Biochemist: The target is 24979_t:CDS:1, a protein from the fungal family Gigasporaceae, or possibly one domain of it.

Its sequence is: MTYNKFEDSRHMPSTQKEVNESEEEIQKALTNSYNSYIPFKSNDGFILNLFHYFIKLFNIHYETAYVVNTLRQYFIDNNADPLNTFNKLIHHQNQSYFTSIIGYFYQFGIGTEISYRLASKFYSRSNIQDKKTSYSLNNSDSLFFNDFIENNYNIGKISLAYLYFYGIGVKEDNQKAFLLCNETIKNNYGLGQYLVGKCFEEGYDVAFKWPSID

The binder is a nanobody that starts as: QVQLVESGGGVVQTGDSLMLSCTVSGHISDDYYLGWFRQTPRKQREFVAAITYDGDAEIYGNSVKGRFTVSRDNAKNMVYLRMNSLKPEDTAVYFCAVLPYKLSDSSGLRALNYWGQGTQVTVSS

Here is the predicted structure of the unmutated complex.
């Protein structure tokens, strides 16, 4: 259902509707949104379902090994090749919506070799993605893409916090980890809540100090 | 300025429930968590739980998740810790605390180290 509506999301008003000054401002906003948004093709269904499934996994706090194994099983259950899927993600015209999952695949070697440097890089792209890019169509496609944008941003931020907390591919920085994951705390991602809790347990090194209880 | 006073500790048996309360005197803005920490007999310091001002985010340590619930009553300036299915490993001094939440680089790194004096919880086998 939602997959078919992605092609329909290109029903933007004609330029003729926007010839007056108010319509010129609307057309400029639509043009900027359109230039930031490339419609998904009808054969993107698996990638969209995969990303949706990935988002759901971040609502549940599990050990990293469980999450990775669950994603690998998802490929098996769908007769999908992780290598082919990763190549589609990395070369996708709408790559900016998937930078969090691309980073995750680099971090854990799903469809690619492990690269903590590239994982960190793609997570960082999720964090700086311009949230002003709005989906100008007022329909279910608009809500669907806004959900992807918000989750990609937040999951990227939490995943980058994980790297900083454990010093994976980056110098350990527990303050930066706290600031990153705490920004997402009201979104109720289990890993984000876990990392904030770990930062409180470490009592650390920048923002708060344990009382002397010896 | 701000004082935190815990109450509700005691001696209970494995499997029991207990509720701790923390009375906050003074003003705390909505920029902070209220939370609970504990120190075990082996002097291990553990994060237990924290809650935002509006109650819309609750954070739990892994050893207590699913068993403990943190809540707050802003009208009474109180935070609570409901402890279910208690185990001997939960034996500790429990502290109420004010924790950083909304930090900015310039002002948010000043830790507010407001802690209570603690209340003892002892869980017998």
């Amino acid at each position: 259902m939602t997959y078919n509506k992605f092609e329909d999301s290109r029903h933007m008003p004609s330029t003729q509707k926007e010839v007056n000054e108010s319509e010129e401002e609307i057309q400029k906003a639509l043009t900027n949104s359109y230039n930031s948004y490339i419609p998904f093709k009808s054969n993107d269904g698996f990638i969209l379902n995969l990303f949706h499934y990935f988002i759901k996994l971040f609502n549940i706090h599990y050990e990293t090994a469980y999450v990775v194994n669950t994603l690998r099983q998802y490929f098996i259950d769908n007769n999908a090749d992780p290598l082919n899927t990763f190549n589609k993600l990395i070369h996708h015209q709408n790559q900016s919506y998937f930078t969090s999952i691309i980073g995750y695949f680099y971090q854990f070697g799903i469809g690619t070799e492990i690269s903590y440097r590239l994982a960190s890089k793609f997570y960082s792209r999720s964090n700086i993605q311009d949230k002003k890019t709005s989906y100008s169509l007022n329909n279910s496609d608009s809500l669907f893409f806004n959900d992807f944008i918000e989750n990609n941003y937040n999951i990227g931020k939490i995943s980058l916090a994980y790297l900083y907390f454990y010093g994976i591919g980056v110098k350990e920085d527990n303050q930066k980890a706290f600031l990153l994951c705490n920004e997402t705390i009201k979104n109720n991602y289990g890993l984000g809540q876990y990392l904030v809790g770990k930062c409180f347990e470490e009592g650390y090194d920048v923002a708060f100090k344990w009382p002397s209880i010896d | 300025q701000v004082q935190l006073v815990e109450s509700g500790g005691g001696v209970v048996q494995t499997g029991d429930s207990l509720m701790l309360s923390c009375t906050v005197s003074g003003h705390i803005s909505d920029d902070y968590y209220l939370g609970w920490f504990r120190q075990t007999p082996r002097k291990q310091r553990e994060f237990v739980a924290a809650i935002t001002y509006d109650g819309d985010a609750e954070i739990y340590g892994n050893s207590v998740k699913g068993r403990f619930t943190v809540s707050r009553d802003n009208a009474k300036n109180m935070v609570y810790l409901r402890m279910n299915s208690l185990k001997p490993e939960d034996t500790a001094v429990y502290f109420c605390a004010v924790l950083p939440y909304k930090l900015s680089d310039s002002s948010g790194l000043r830790a507010l180290n407001y802690w209570g004096q603690g209340t003892q919880v002892t869980v017998s086998s």

Where does it sit?

Structural biologist: On a largely helical patch and the loop that follows. The target offers hydrophobic Phe178, Ile185, Val196, Phe200 and Trp210, alongside polar Asn182 and Lys186. Numbering runs sequentially along each chain, not by an antibody scheme. All structures and changes in binding here are computed, not measured.

Biochemist: The first round combines Asp56Lys in the binder's CDR2 with Tyr101Gly in CDR3. Asp56 forms a salt bridge with target Lys186. Tyr101 lies against target Ile185 and Lys186, and its backbone hydrogen-bonds to Asn182. Do you estimate that the pair improves, impairs or maintains binding?

Structural biologist: It likely impairs it severely, so the starting design remains the baseline. No reliable pose emerges. Lysine may repel target Lys186, and glycine may loosen the loop, but their effects can't be separated.

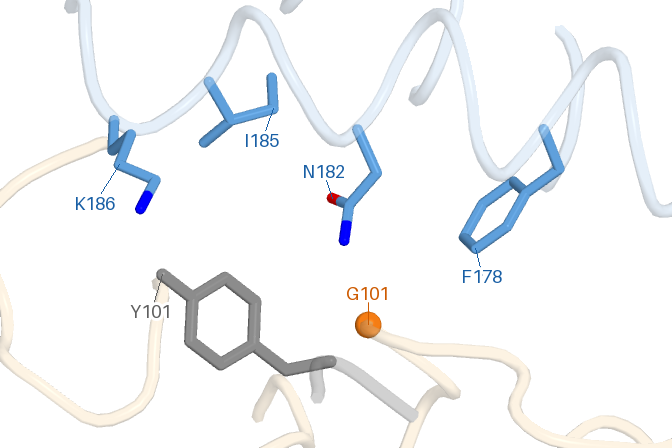
Tyr101Gly near target Asn182, Ile185 and Lys186, with the old side chain gray, the new residue orange and the target's residues blue. In every panel, a dashed line is a polar contact in that particular model; the description keeps to bonds found in a majority of the models.

Biochemist: Next come Ile59Tyr and Tyr101Trp. Ile59, in CDR2, touches target Ile185 and Val196, and Tyr101 has the contacts just described. Does this improve binding?

Structural biologist: No, predicted binding is far worse, and the binder can't be placed with confidence. Two larger rings may crowd the surface around target Ile185.

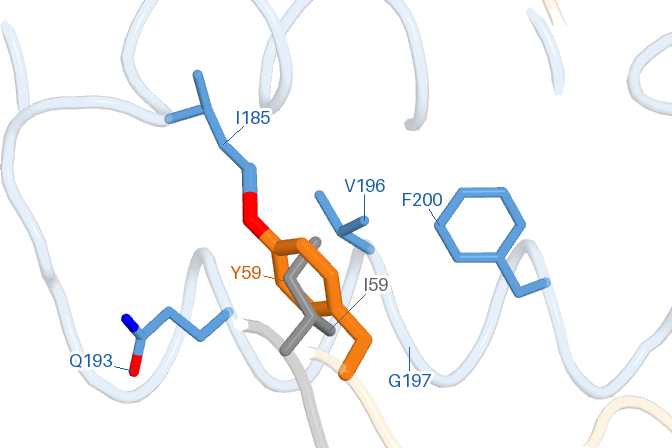
Ile59Tyr with target Ile185, Val196 and Phe200.

Biochemist: Take Ala57Glu with Asn113Arg. Ala57, in CDR2, rests on target Ile185, while Asn113, in CDR3, touches target Lys209 and hydrogen-bonds to its backbone. Does the pair favour or disfavour binding?

Structural biologist: It is predicted to disfavour binding strongly, with no trustworthy pose. A carboxylate beside a hydrophobic residue could be costly, and arginine may be too long to keep that hydrogen bond.

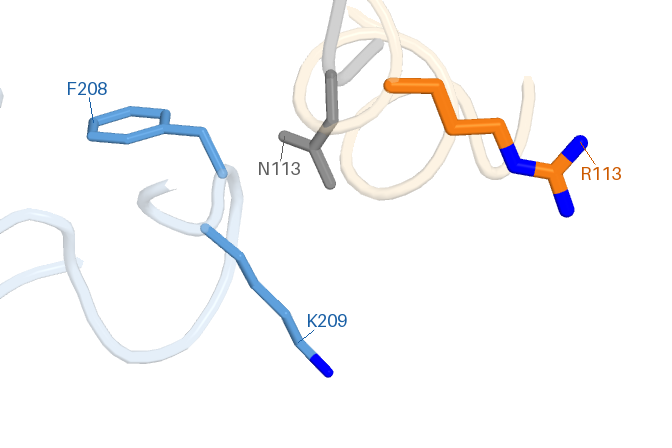
Asn113Arg, laid onto the baseline pose, beside target Phe208 and Lys209.

Biochemist: Ile59Pro and Tyr101His again replace two residues that touch target Ile185. Is the effect on affinity positive, negative or null?

Structural biologist: Sharply negative in the prediction, and the pose is uncertain. Proline may distort the strand, and histidine offers less hydrophobic surface than tyrosine. Either could be responsible.

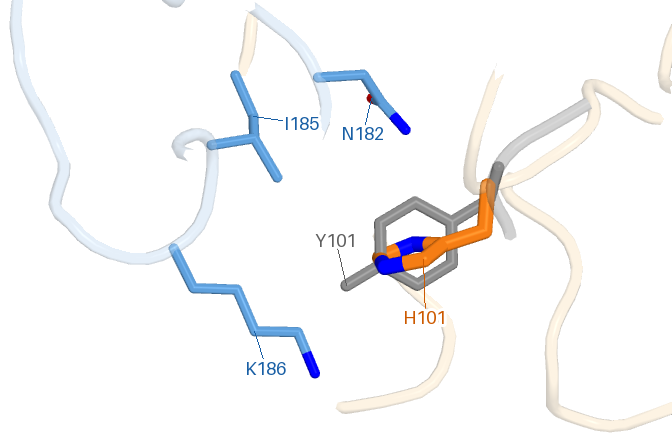
Tyr101His, laid onto the baseline pose, with target Asn182, Ile185 and Lys186.

Biochemist: Ala50, in CDR2, only grazes target Phe200. Would the Ala50Tyr variant outcompete the baseline?

Structural biologist: No, it would be expected to lose, and it has no convincing pose. There is probably too little room for a ring beside target Phe200.

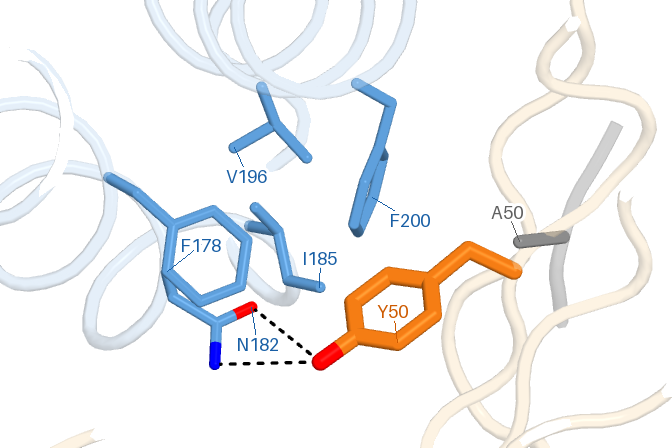
Ala50Tyr among target Phe178, Ile185, Val196 and Phe200.

Biochemist: Now Ala111Leu and Asn113Ser, both in CDR3. Ala111 brushes target Ala207, and Asn113 bonds to the backbone of target Lys209. Does this variant hold on more tightly?

Structural biologist: Seemingly not; its predicted grip stays similar, and it isn't kept. Leu111 still only brushes Ala207. Ser113 loses the hydrogen bond but meets target Phe208, which may offset that and some contacts lost elsewhere.

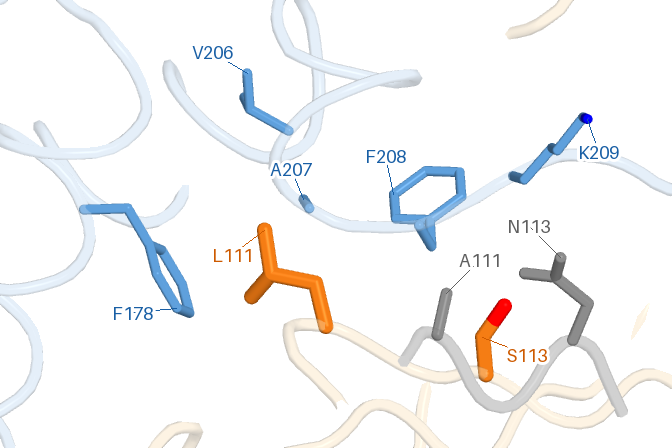
Asn113Ser and Ala111Leu near target Ala207, Phe208 and Lys209.

Biochemist: Asp105, in CDR3, makes no lasting contact with the target. What is your estimate for Asp105Val?

Structural biologist: It is predicted to maintain binding, so the baseline stands. Valine makes no lasting contact either, which probably explains why removing the charge matters little. Binder Leu109 loses touch with target Gln175 at no apparent cost.

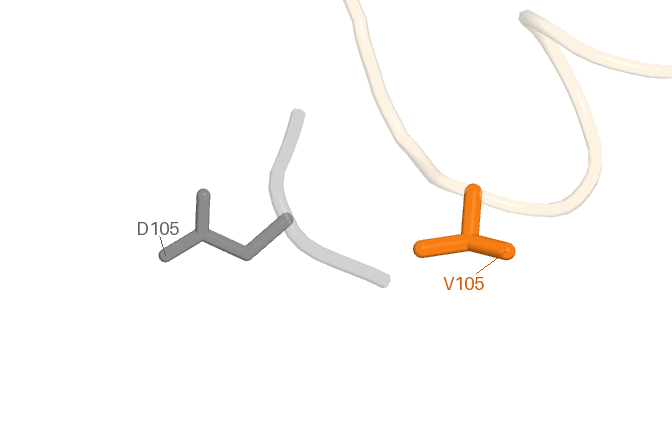
Asp105Val, with the old binder laid onto the new pose and no target residue close enough to draw.

Biochemist: Tyr101Met comes alone, replacing the ring that lies against target Ile185 and Lys186. Does it improve binding?

Structural biologist: Yes, predicted binding improves, and this becomes the baseline. Met101 keeps the backbone hydrogen bond to target Asn182 and now nestles against that residue instead, while binder Asn113 gains contact with target Phe208. A flexible, nonpolar chain may fit this stretch of helix better than a rigid ring.

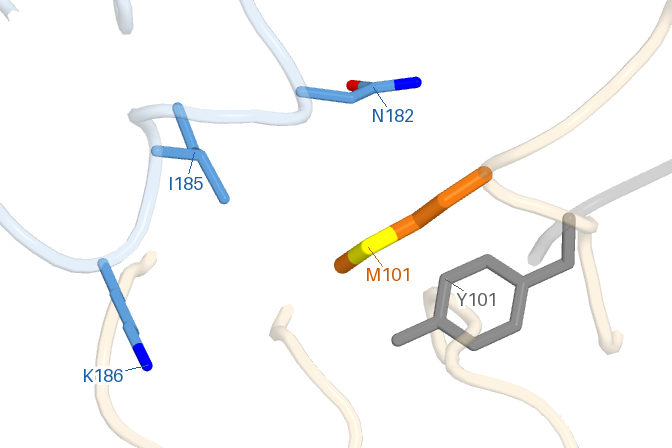
Tyr101Met beside target Asn182, Ile185 and Lys186.

Biochemist: In this baseline, Tyr33 of CDR1 touches target Phe178, Asn182 and Phe200, and hydrogen-bonds to Asn182. Does Tyr33Asp favour or disfavour binding?

Structural biologist: It heavily disfavours predicted binding, leaving no dependable pose. Aspartate presumably can't fill the ring's space, and it brings a charge close to the target's phenylalanines.

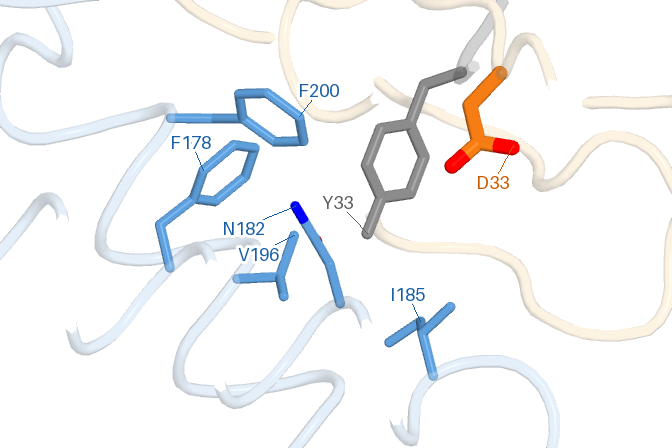
Tyr33Asp, laid onto the baseline pose, among target Phe178, Asn182 and Phe200.

Biochemist: Tyr33Lys replaces the same ring, together with Pro100Thr in CDR3, where proline leans on target Phe208. Is the effect on affinity positive, negative or null?

Structural biologist: The computed effect is strongly negative, with no clear placement. Lysine would probably bury a charge among hydrophobic residues, and losing proline may also relax the loop.

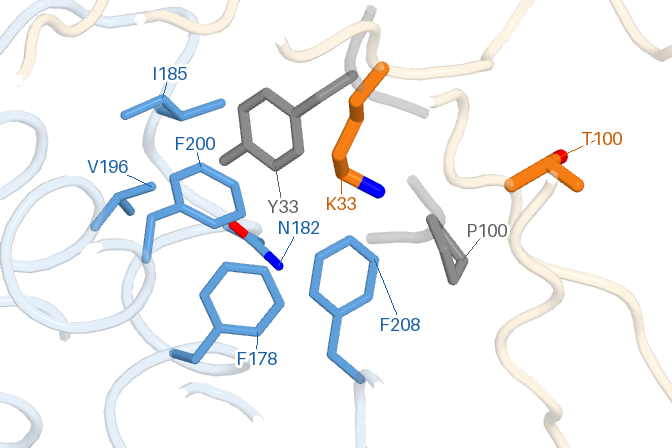
Tyr33Lys and Pro100Thr, laid onto the baseline pose, with target Phe178, Asn182, Phe200 and Phe208.

Biochemist: Then Pro100Lys with Ser104Ile. Pro100 has that contact with target Phe208, while Ser104, further along CDR3, has no steady partner on the target. Would this variant outcompete the baseline?

Structural biologist: No, it is expected to lose badly, and its contacts can't be read reliably. I suspect the loss of proline's backbone constraint, though the pair doesn't isolate it.

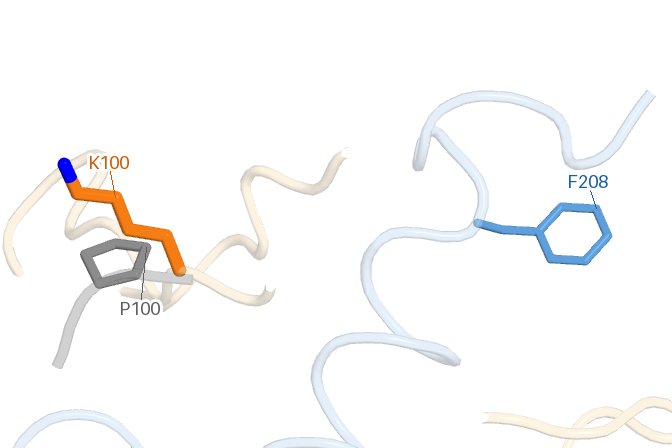
Pro100Lys beside target Phe208.

Biochemist: Tyr33Asn is paired with Asn113Leu. Both old residues make hydrogen bonds, to target Asn182 and the Lys209 backbone respectively. Does the variant hold on more tightly?

Structural biologist: Seemingly not; its modelled grip loosens greatly, and no pose is credible. Asparagine can hydrogen-bond but lacks tyrosine's broad face, and leucine's side chain can't hydrogen-bond at all. Both losses may matter.

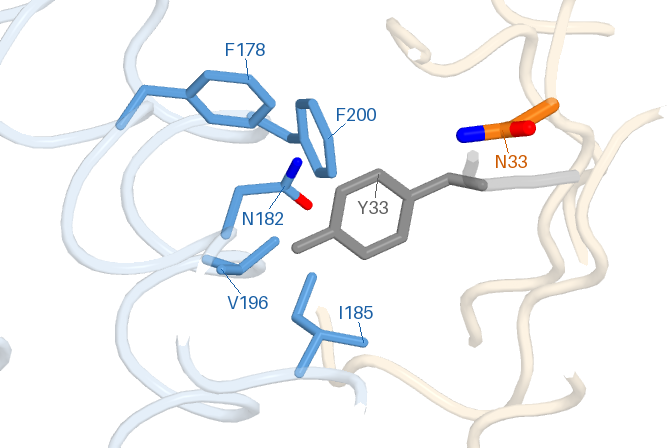
Tyr33Asn with target Phe178, Asn182 and Phe200.

Biochemist: Back in CDR2 are Asp56Arg and Glu58Ser. Asp56 now touches target Lys186 and bonds through its backbone to target Asn188, while Glu58 skims target Gln193. Do you estimate improved, impaired or maintained binding?

Structural biologist: Likely maintained, by the prediction, and neither replacement is kept. Arg56 only skims those partners, and Ser58 stays marginal. Binder Asp54 comes against target Lys186, perhaps standing in for the lost acid.

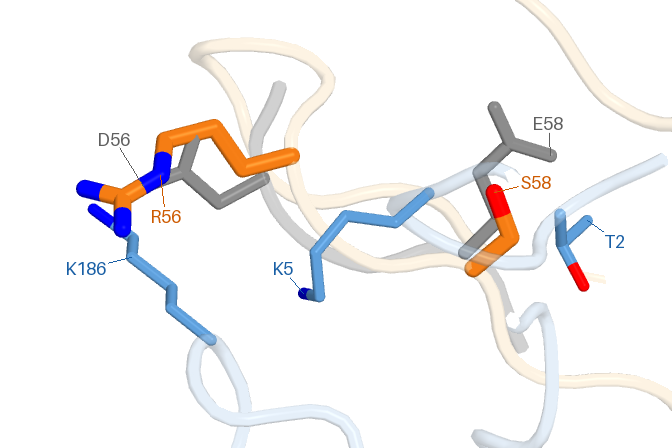
Asp56Arg and Glu58Ser with target Thr2, Lys5 and Lys186.

Biochemist: Asp56Ser replaces that same aspartate, alongside Asn113Gln, where asparagine touches target Phe208 and bonds to the Lys209 backbone. Does this favour or disfavour binding?

Structural biologist: It favours binding in the prediction, and both replacements join the baseline. Ser56 still touches target Lys186 but drops the bond to Asn188, while Gln113 keeps both of asparagine's interactions. The gain may be indirect: binder Tyr53 now hydrogen-bonds to target Lys186, and binder Tyr33 reaches target Val196.

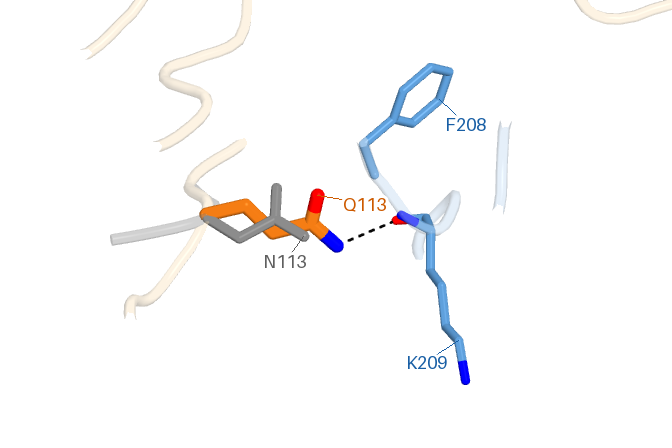
Asn113Gln beside target Phe208 and Lys209.

Biochemist: Consider Pro100Ile with Leu103Val in CDR3. Pro100 now just grazes target Phe178, and Leu103 rests on target Gln175 and Leu179. Which way does affinity move, if at all?

Structural biologist: The predicted effect is negative. Ile100 finds no stable contact, Val103 hardly reaches target Leu179, and binder Phe37 and Trp115 lose target Phe208, although other contacts form. Valine may be too short, or the loop may change shape without proline.

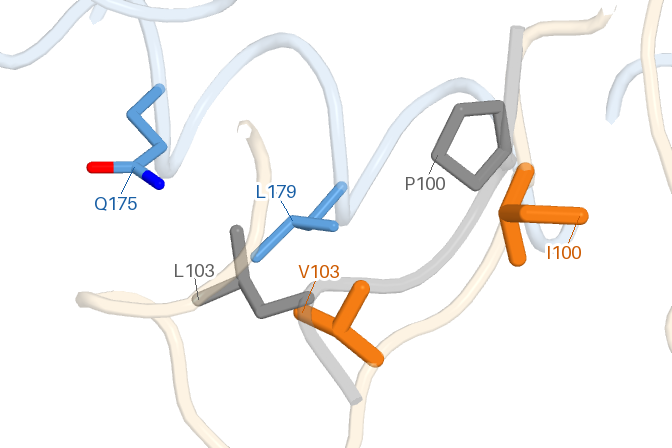
Leu103Val and Pro100Ile with target Gln175 and Leu179.

Biochemist: This round joins Leu109Thr to the reversion Gln113Asn. Leu109, in CDR3, now has no steady target contact, while Gln113 engages target Phe208 and the Lys209 backbone. Would this outcompete the baseline?

Structural biologist: Plausibly not; they are predicted to be evenly matched, so the baseline stays. Thr109 is likewise disengaged, and Asn113 keeps the Phe208 contact without the hydrogen bond. That suggests glutamine isn't essential here.

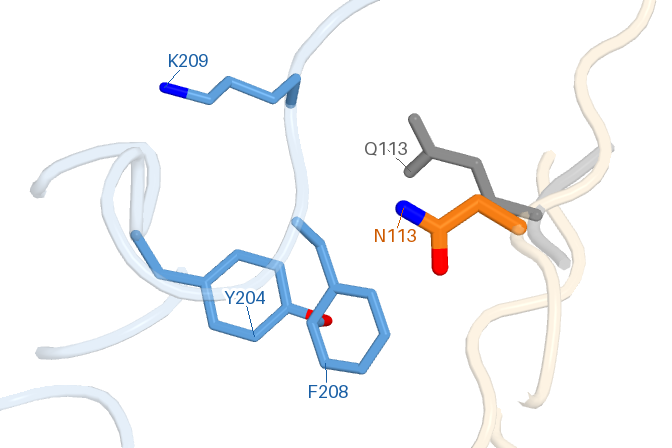
Gln113Asn near target Tyr204, Phe208 and Lys209.

Biochemist: Next are Thr52Met and Met101Gln. Thr52, in CDR2, lightly touches target Ile185, and Met101 sits against target Asn182. Does the pair improve binding?

Structural biologist: No, it makes predicted binding worse. Met52 merely brushes target Lys186. Gln101 adds a hydrogen bond to the backbone of target Asn182, but binder Tyr33 loses target Phe178 and Val196. Extra polar bonds may not repay the lost hydrophobic packing, whichever replacement causes it.

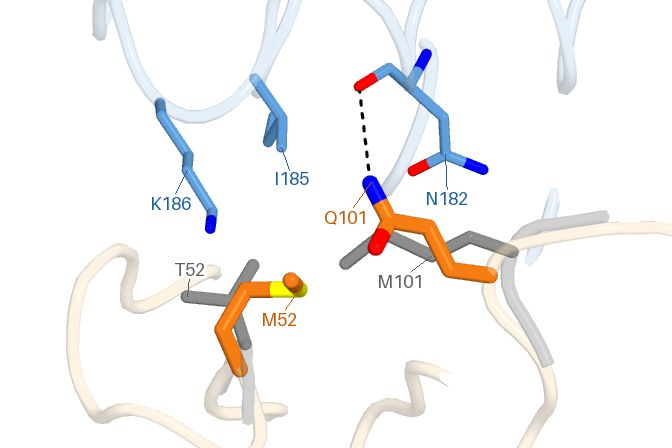
Met101Gln and Thr52Met with target Asn182, Ile185 and Lys186.

Biochemist: Now Ala57Val with Leu99Ile. Ala57 rests on target Ile185, and Leu99, in CDR3, on target Phe200 and Phe208. Does this variant hold on more tightly?

Structural biologist: Seemingly yes; its predicted grip tightens, and both are kept. The pose shifts. Val57 touches target Ile185 and Gln193, while Ile99 retains only Phe208. Binder Tyr33 and Met101 gain target Ile185 as Ile59 leaves it, and framework Phe37 trades target Phe208 for Tyr204. Snugger packing around Ile185 may explain the gain, which belongs to the pair.

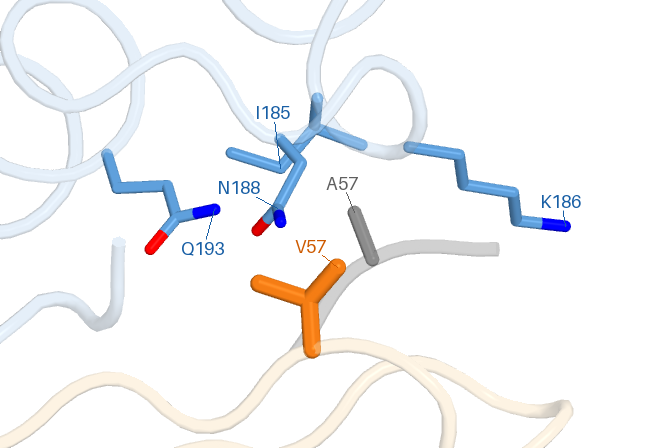
Ala57Val with target Ile185, Lys186, Asn188 and Gln193.

Biochemist: Which design is best overall?

Structural biologist: That one, carrying Asp56Ser, Ala57Val, Leu99Ile, Tyr101Met and Asn113Gln. It is predicted to bind far better than the start, with a confidently modelled interface.

Its sequence is: QVQLVESGGGVVQTGDSLMLSCTVSGHISDDYYLGWFRQTPRKQREFVAAITYDGSVEIYGNSVKGRFTVSRDNAKNMVYLRMNSLKPEDTAVYFCAVIPMKLSDSSGLRALQYWGQGTQVTVSS

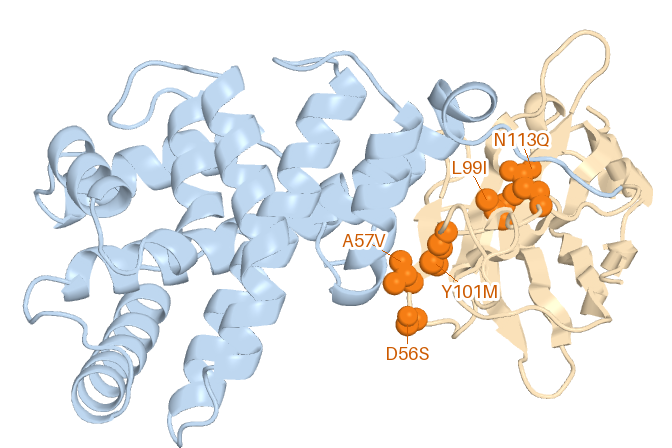
The whole final complex, with the target pale blue, the binder pale orange and the side chains that differ from the start as orange spheres.

Biochemist: So what does this target want from a binder?

Structural biologist: The predictions favour closely fitted hydrophobic packing around hydrogen bonds to target Asn182. Binder Tyr33 is central, bonding to Asn182 while touching target Phe178, Ile185, Val196 and Phe200. Around it, they favour flexible, nonpolar Met101, small Ala50, and compact aliphatic Val57, Ile59 and Ile99. Framework Phe37, Phe47 and Trp115 cover target Phe200 and Tyr204, while binder Pro100 and Leu103 meet target Trp210. Binder Asp54 supplies the salt bridge to target Lys186.

Binder positions 56, 58, 105, 109 and 111 look more tolerant, and 113 accepts neutral polar side chains. The clearest things to avoid are trading Tyr33 for a charged or small polar residue and putting a large ring at position 50. Replacing Ile59 or Pro100, shortening Leu103, or placing a charge at 57 also looks risky, though that evidence comes only from paired replacements.